# Minibinder variants against a bacterial surface antigen (D15) domain-containing protein

The target is a bacterial surface antigen (D15) domain-containing protein from Mesangiospermae.

Target sequence: MVVLKQESRFAKADDCSFSKLGLQIEQGIPVLSKWLIFNRFKFVASKGLKLGPAFLLTSLTGGSIVGDMAPYQAFAIGGLGSIRGYGEGAVGSGRSCLVVNSELTFPLNKVLEGATFMDCGTDLGSGNYVPGNPALRQGKPGSGVGFGYGLRLKSRLAHFQIDCAINALQQRTVYFGISNVVT

Starting binder sequence: GFHVNAGRPLDSSPKTIKKAIAVMGDVGEAVENGTFDPSKYDYVEYPSNNRATIYQRDGDEDFPIHIHQ

Structure prediction before any mutation:
């Protein structure tokens, strides 16, 4: 299978706000007639707003797959970076997705930030159209919402986060995350 | 960049959480240094071309760790 991937990013910023748009397109090209034919589209649109010492970031993620797909190409919904309060992929794993993340961060000191957030999203009912093992999709709600609070720690080597979230089913999850700034 | 994360029910034992954080730190360092070795873990899944999920039993519970690039 030959896969062509294109990615475009647009950004605009000023003193008090920024906007970002990321687009990703993947195409399965049938060089041989038996190869998979698909188009996978994903976008992320973000808007950030500085509110005094605080910062509000809202992101909209959407995606869709048209054609013959493999199960691993599905859009997993749930977990850190998606809908907090759920396990990774626990909300849904479908041909389409729409996820909104909104987070307010505020300084507690020079290295520590507090956060509060709300996440929501849906697979748009597309989980039933993903080929493969149905047990991996069984019992998933297809949509979800989560909210909570967290801490952000900036260090020389990495950014660290801890998030506590509750979902629509009143399940409570603590997340730990480590990332670097290298791009 | 990279992001390594793990999530557990809030009522998980402190022992399990402490071990998960330690493993997550080791994974993060290995990914940053380019020394990540999937054979060190019980099972590694690749949900997509820029994601990996590590399954490693820690005490009495399975504990998946997610790597995103």
């Amino acid at each position: 299978m030959v896969v062509l991937k294109q990615e475009s990013r647009f950004a605009k910023a000023d003193d008090c706000s920024f906007s970002k748009l990321g687009l990703q397109i993947e195409q399965g090209i049938p060089v041989l007639s038996k190869w998979l034919i698909f188009n996978r589209f994903k976008f992320v649109a973000s808007k950030g707003l500085k509110l005094g010492p605080a910062f509000l970031l809202t992101s909209l993620t959407g995606g869709s797959i048209v054609g013959d797909m493999a199960p691993y190409q599905a859009f997993a919904i749930g977990g850190l970076g998606s809908i907090r309060g759920y396990g990774e992929g626990a909300v849904g794993s479908g041909r389409s997705c729409l996820v909104v993340n909104s987070e307010l961060t505020f300084p507690l000191n020079k290295v520590l930030e507090g956060a509060t957030f709300m996440d929501c999203g849906t697979d748009l009912g597309s989980g039933n159209y993903v080929p493969g093992n149905p047990a991996l999709r069984q019992g998933k709600p297809g949509s979800g919402v989560g909210f909570g609070y967290g801490l952000r720690l900036k260090s020389r080597l990495a950014h660290f986060q801890i998030d506590c979230a509750i979902n629509a089913l009143q399940q409570r999850t603590v997340y730990f995350g480590i990332s670097n700034v290298v791009t | 960049g990279f992001h390594v994360n793990a999530g557990r029910p809030l009522d998980s034992s402190p022992k399990t959480i402490k071990k998960a954080i330690a493993v997550m730190g080791d994974v993060g360092e290995a990914v940053e240094n380019g020394t990540f070795d999937p054979s060190k873990y019980d099972y590694v899944e690749y949900p997509s071309n820029n994601r990996a999920t590590i399954y490693q039993r820690d005490g009495d519970e399975d504990f998946p760790i997610h790597i995103h690039q």

All structures and binding effects described here are computed, and none has been measured.

## N5V

Against the starting design, which is the first incumbent, N5V is predicted to underperform by a wide margin. Binder N5 lies in the first strand and rests against target L80. Valine might seem a natural partner for leucine, yet the variant has no reliable placement on the target. The polar amide or the lack of branching near the backbone may matter, though the contact alone does not say.

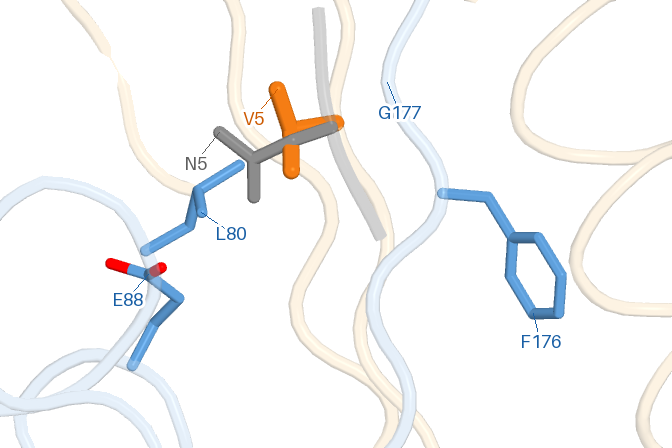
N5V beside target L80, E88, F176 and G177, with the old side chain in gray, the new one in orange and target residues in blue. Each close-up shows one of several predicted models, with close polar atoms joined by dashes; the text counts only contacts that most of the models share.

## M24Y

The M24Y variant's predicted binding falls far short of the incumbent's. From the binder's first helix, M24 lies across target F176, G177 and I178. With tyrosine, no convincing complex emerges. A flexible methionine can mould itself to a nonpolar surface, whereas a rigid ring tipped with a hydroxyl probably fits this one poorly.

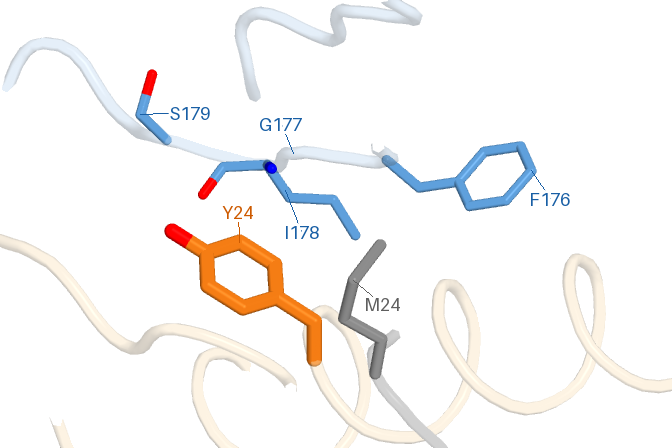
M24Y, overlaid on the incumbent's pose, with target F176, G177, I178 and S179.

## F2N

The binder bearing F2N is expected to engage the target far less tightly than the incumbent does. Binder F2, in the loop before the first strand, touches target N180 and makes a backbone hydrogen bond to it. Asparagine could in principle keep that bond, but the variant's binding mode is uncertain, which suggests that nonpolar bulk matters here.

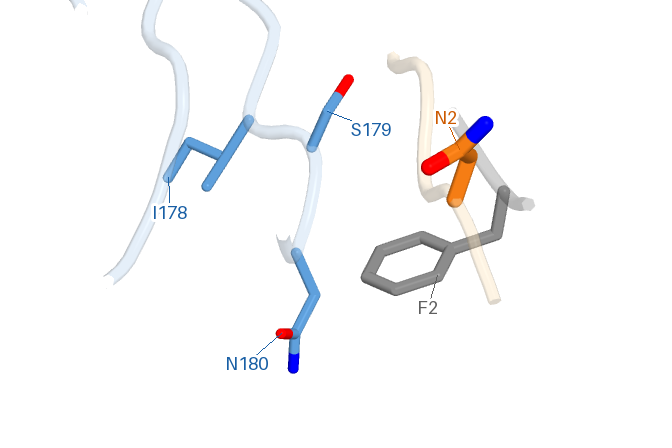
F2N near target I178, S179 and N180.

## L10R

The L10R variant's computed affinity declines steeply relative to the incumbent's. Binder L10, in the loop after the first strand, pairs its backbone with that of target R172 and leans on R172 and V174. The variant finds no dependable pose. Arginine would bring a positive charge close to another arginine and replace a good nonpolar partner for valine, and either effect could contribute.

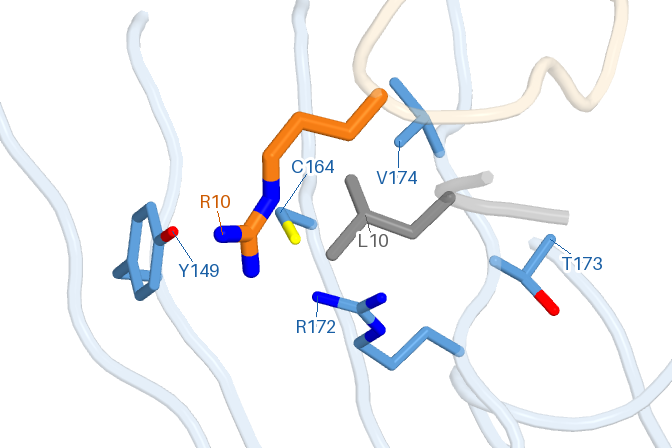
L10R with target Y149, C164, R172, T173 and V174.

## N5I

In predicted standing, N5I is far below the incumbent. Isoleucine offers more hydrocarbon than valine to target L80, the neighbour of binder N5, but again no clear bound arrangement results. Both replacements are nonpolar and branched at the β-carbon, so hydrophobicity and a preference for strands appear insufficient at this position.

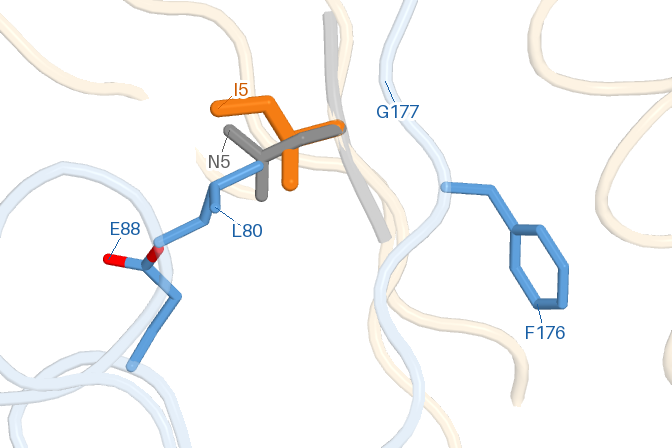
N5I beside target L80, E88, F176 and G177.

## F2L

The F2L variant's modelled binding outperforms the incumbent's. Binder L2 gives up the ring's packing against target N180, keeps a backbone hydrogen bond to it and adds one between the two main chains. Elsewhere, binder P64 meets target E88, while binder H3 loses its contact with target G177. Leucine may let the loop align better while remaining nonpolar. F2L is carried forward in the new incumbent.

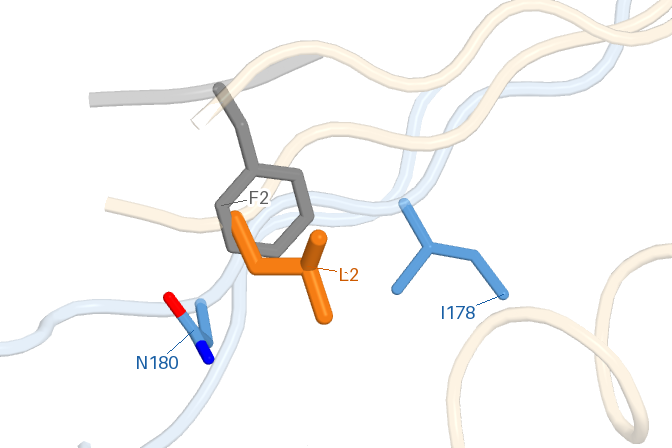
F2L near target I178 and N180.

## H3S/E32D

The binder bearing H3S/E32D is predicted to hold the target much less tightly than the incumbent does. Binder H3, in the first strand, lies against target S179, and binder E32, in the first helix, hydrogen-bonds to target N180. Both mutations shorten a side chain, perhaps putting these partners out of reach. The variant cannot be placed reliably, and the two effects cannot be separated.

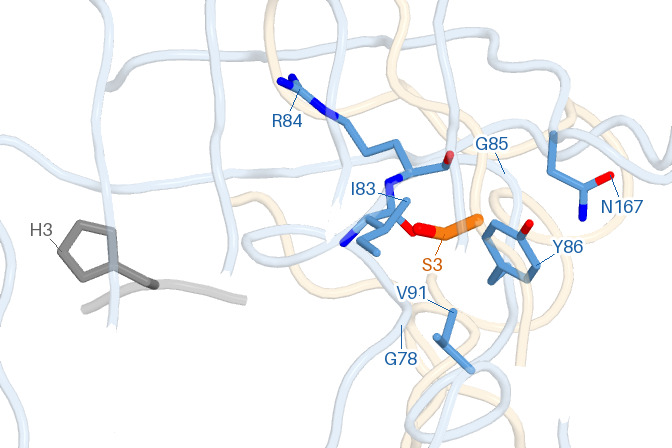
H3S, overlaid on the incumbent's pose, with target residues including G78, R84, Y86 and N167.

## D62A

In silico, the D62A variant's affinity drops far below the incumbent's. Binder D62, in the fourth strand, shares a main-chain hydrogen bond with target E88, whereas A62 makes no lasting contact. Binder F63 also loses target G87 and T173, and binder L10 loses target V174. Since alanine has the same backbone groups, the aspartate side chain may act indirectly, by helping to position this part of the binder.

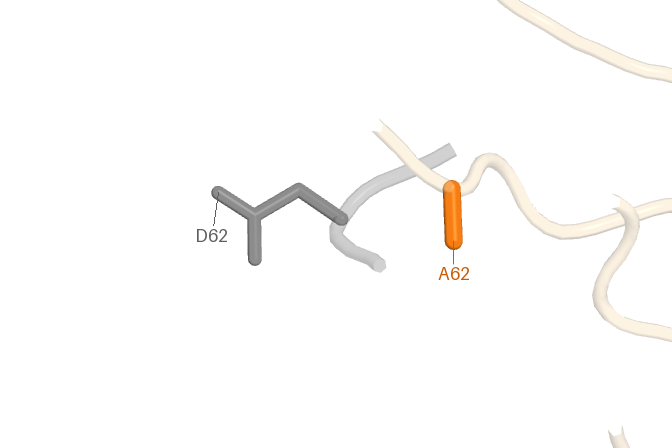
D62A, with the earlier binder overlaid on the new pose and no target residue near enough to draw.

## L2R

Set against the incumbent, L2R is predicted to underperform badly. Binder L2 makes backbone hydrogen bonds to target N180, but with arginine there is no well-defined complex. As with asparagine, a polar replacement seems unable to support this end of the strand, and arginine adds length and charge as well.

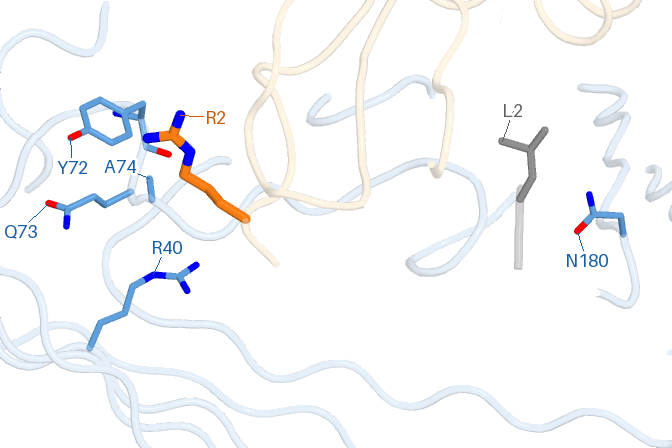
L2R, overlaid on the incumbent's pose, with target R40, Y72, Q73, A74 and N180.

## G7W/L10E

The G7W/L10E variant's computed binding trails the incumbent's by a long way. Binder G7, in the first strand, only grazes target V174 and Y175, while binder L10 holds target R172 and V174. The variant's position on the target is unresolved. Glutamate could in principle pair with R172, but it sacrifices leucine's nonpolar surface, and tryptophan may crowd the strand. Either mutation could be responsible.

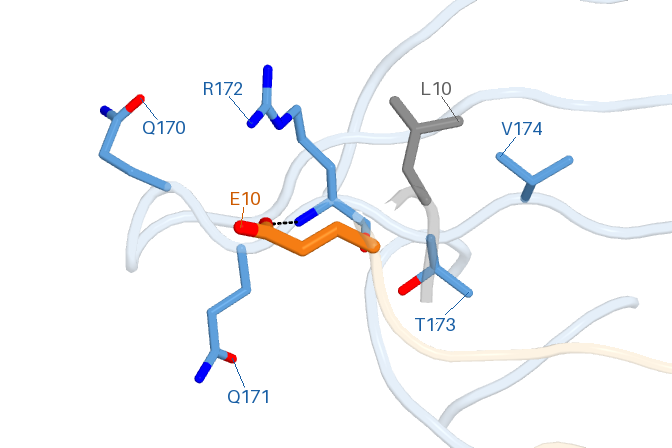
L10E beside target Q170, Q171, R172, T173 and V174.

## L2Y/I21V

The binder bearing L2Y/I21V is modelled as engaging the target far more weakly than the incumbent does. Binder L2 bonds through its backbone to target N180, and binder I21, in the first helix, presses on target F176. No trustworthy pose remains after the change. Tyrosine adds bulk and a hydroxyl, while valine shortens the reach toward F176, and either or both may be costly.

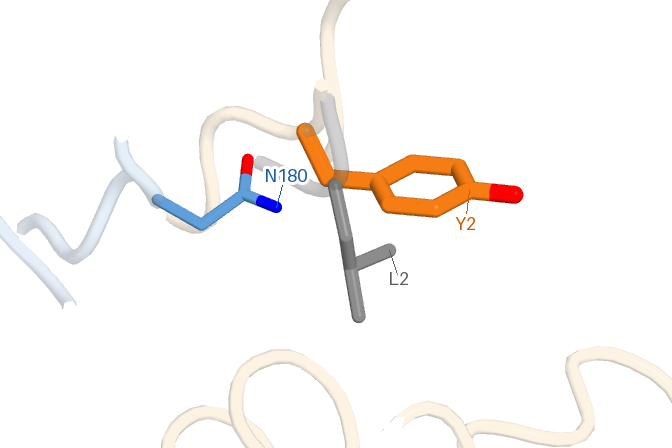
L2Y next to target N180.

## A6L/R8D

Predicted affinity for A6L/R8D falls sharply from the incumbent's. Binder A6 and R8 pair main chain to main chain with target F176 and V174 respectively, as neighbouring strands do in a β-sheet. The variant has no settled binding mode. Such pairing needs side chains that fit alongside it, so leucine's bulk or aspartate's reversed charge and low strand propensity may disturb it.

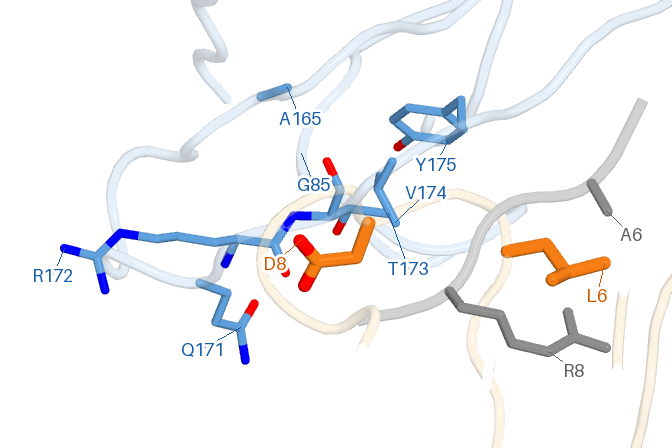
A6L/R8D, overlaid on the incumbent's pose, with target residues including R172, T173, V174 and Y175.

## V4Q

The predicted standing of V4Q is far beneath the incumbent's. Binder V4 continues the strand pairing through a backbone hydrogen bond with target I178, and the glutamine variant yields no credible complex. Valine is compact, nonpolar and at home in strands, so a longer polar side chain may hold this segment in register less well.

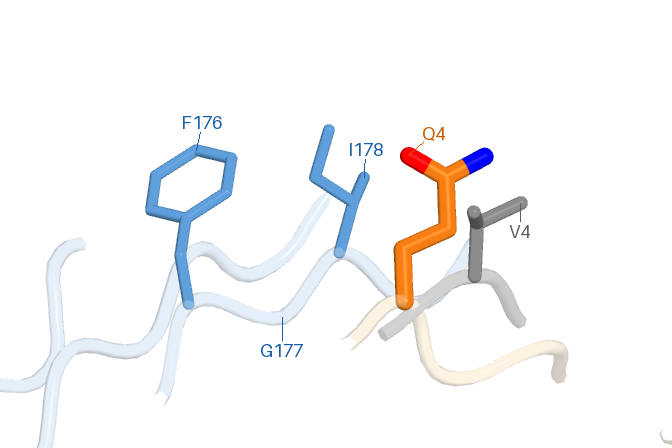
V4Q beside target F176, G177 and I178.

## L2S

The L2S variant's expected binding greatly underperforms the incumbent's. Where binder L2 supports backbone bonds to target N180, serine leaves the whole placement in doubt. Polar residues of quite different sizes have now fared poorly here, which points to leucine's hydrophobic character as part of its advantage.

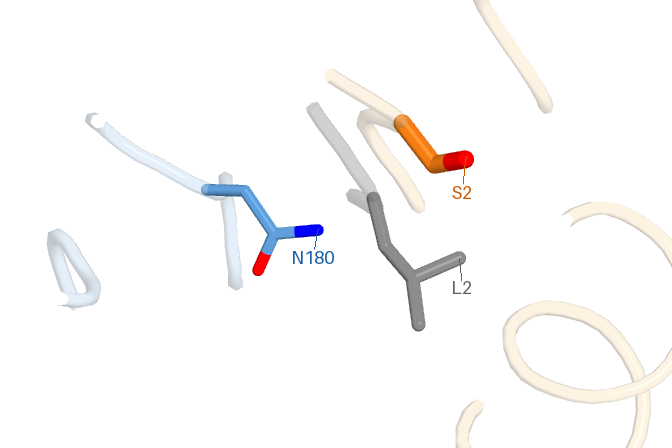
L2S next to target N180.

## G28F

The binder bearing G28F is predicted to engage the target more tightly than the incumbent does. Binder G28, in the first helix, has no persistent contact, whereas F28 covers target I178, S179 and N180. The ring plausibly fills space that glycine leaves empty.

Binder H68 also gains a hydrogen bond to target E88. In exchange, binder E32 loses its bond to target N180, binder D62 its backbone bond to target E88, and binder F63 its contact with target G87, so these appear dispensable in this setting. G28F joins F2L in the incumbent.

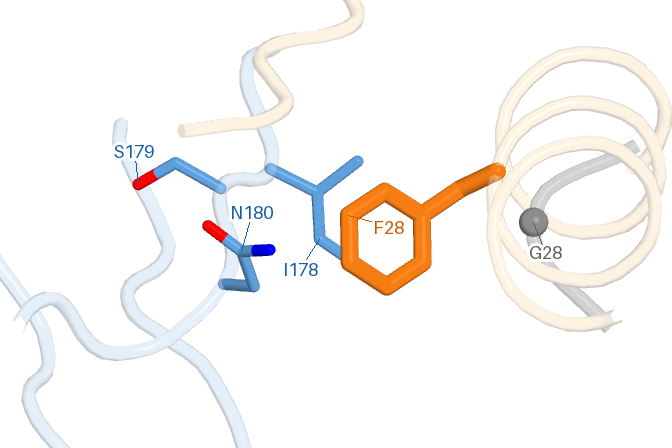
G28F with target I178, S179 and N180.

## N49D/R51H

In silico, the N49D/R51H variant's affinity is on par with the incumbent's. Binder N49, in a loop, rests on target Y72. D49 instead forms a salt bridge with target K5 but also sits near the negative charge of target E26, so attraction and repulsion may cancel. In the binder's third strand, R51 only brushes target A76 and E88, and H51 only brushes E88. Binder H3 regains target G177 and trades packing on target S179 for a hydrogen bond. Neither mutation is kept.

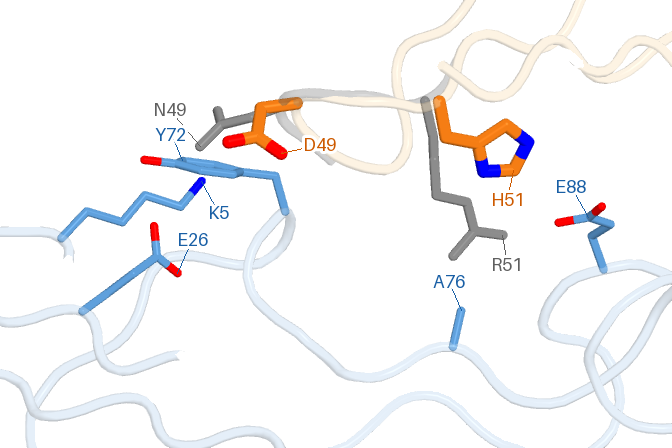
N49D/R51H with target K5, E26, Y72, A76 and E88.

## G7E/G25F

Set against the incumbent, G7E/G25F is predicted to outperform it. Binder G7 makes only glancing contact with target T173, V174 and Y175, whereas E7 lies against Y175. In the binder's first helix, G25 has no steady partner, but F25 reaches target F160 and I178, nonpolar residues well suited to an aromatic ring. Both mutations add packing where glycine offers little, and neither can be credited alone. Both pass into the incumbent.

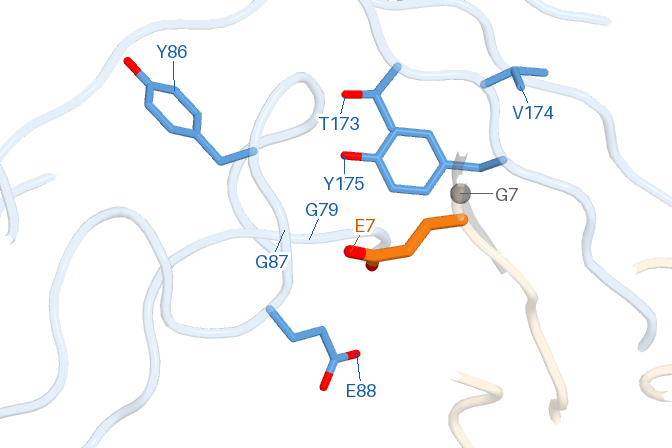
G7E with target residues including Y86, E88, T173, V174 and Y175.

## E32D

The E32D variant's predicted binding parallels the incumbent's. Binder E32 now only skims target N180 from the first helix, and D32 does the same. With the hydrogen bond already gone, shortening the side chain presumably costs little. This does not prove that H3S caused the loss in H3S/E32D, because E32 still makes its bond in that comparison's incumbent. E32D is not kept.

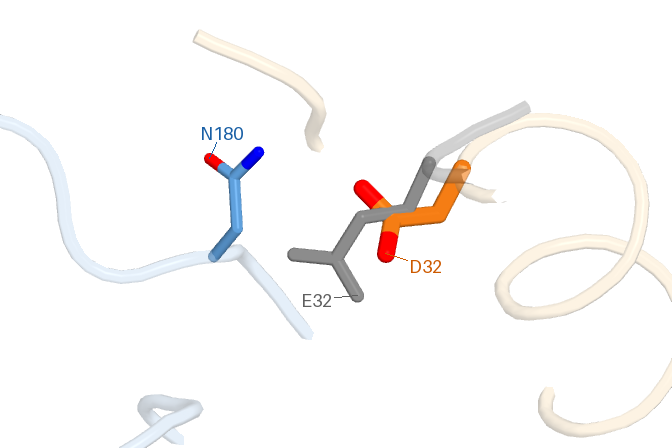
E32D next to target N180.

## The best design: F2L/G7E/G25F/G28F

The best design of the series carries F2L/G7E/G25F/G28F. It has a well-defined modelled interface and is predicted to bind far better than the starting design.

Final binder sequence: GLHVNAERPLDSSPKTIKKAIAVMFDVFEAVENGTFDPSKYDYVEYPSNNRATIYQRDGDEDFPIHIHQ

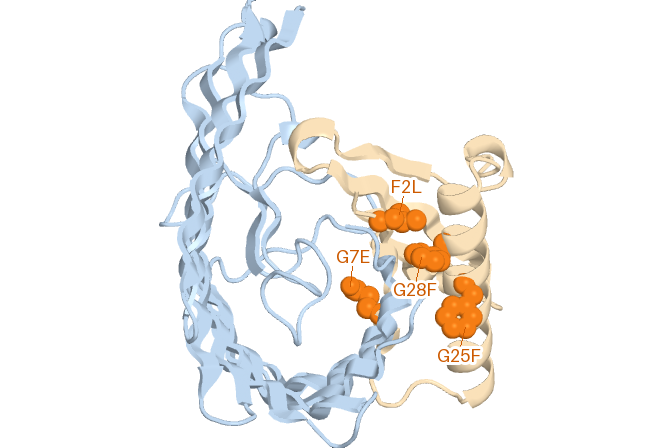
The whole final complex, with the target in pale blue, the binder in pale orange and the side chains of F2L/G7E/G25F/G28F as orange spheres.

## What this target wants from a binder

The predictions favor a binder that pairs with the target strand running from R172 to N180. Binder L2, V4, A6, R8 and L10 bond through their backbones to target N180, I178, F176, V174 and R172 respectively. Side chains still matter along this stretch: the preferred ones are leucine at positions 2 and 10, valine at 4 and asparagine at 5. H3, A6 and R8 are prudent to retain, although each is changed only within a pair.

They also favor a nonpolar helix face over that strand. Binder I17, I21 and the flexible M24 gather on target F176, while F25 and F28 extend the cover to target F160 and I178 through N180. The evidence is clearest for F28, since F25 and E7 are assessed only together. Farther along, binder Y46 and P47 meet target Y72, binder N49 bonds to target R40, and binder R51, H66 and H68 offer charged or hydrogen-bonding partners to target E88.

The predictions disfavor polar residues at binder position 2, glutamine at 4, β-branched hydrocarbons at 5, arginine at 10, tyrosine at 24 and, in the background tested, alanine at 62. A new salt bridge close to a like charge brings no evident gain. Overall, they favor preserving the paired strand and adding nonpolar packing where glycines in the helix face the target.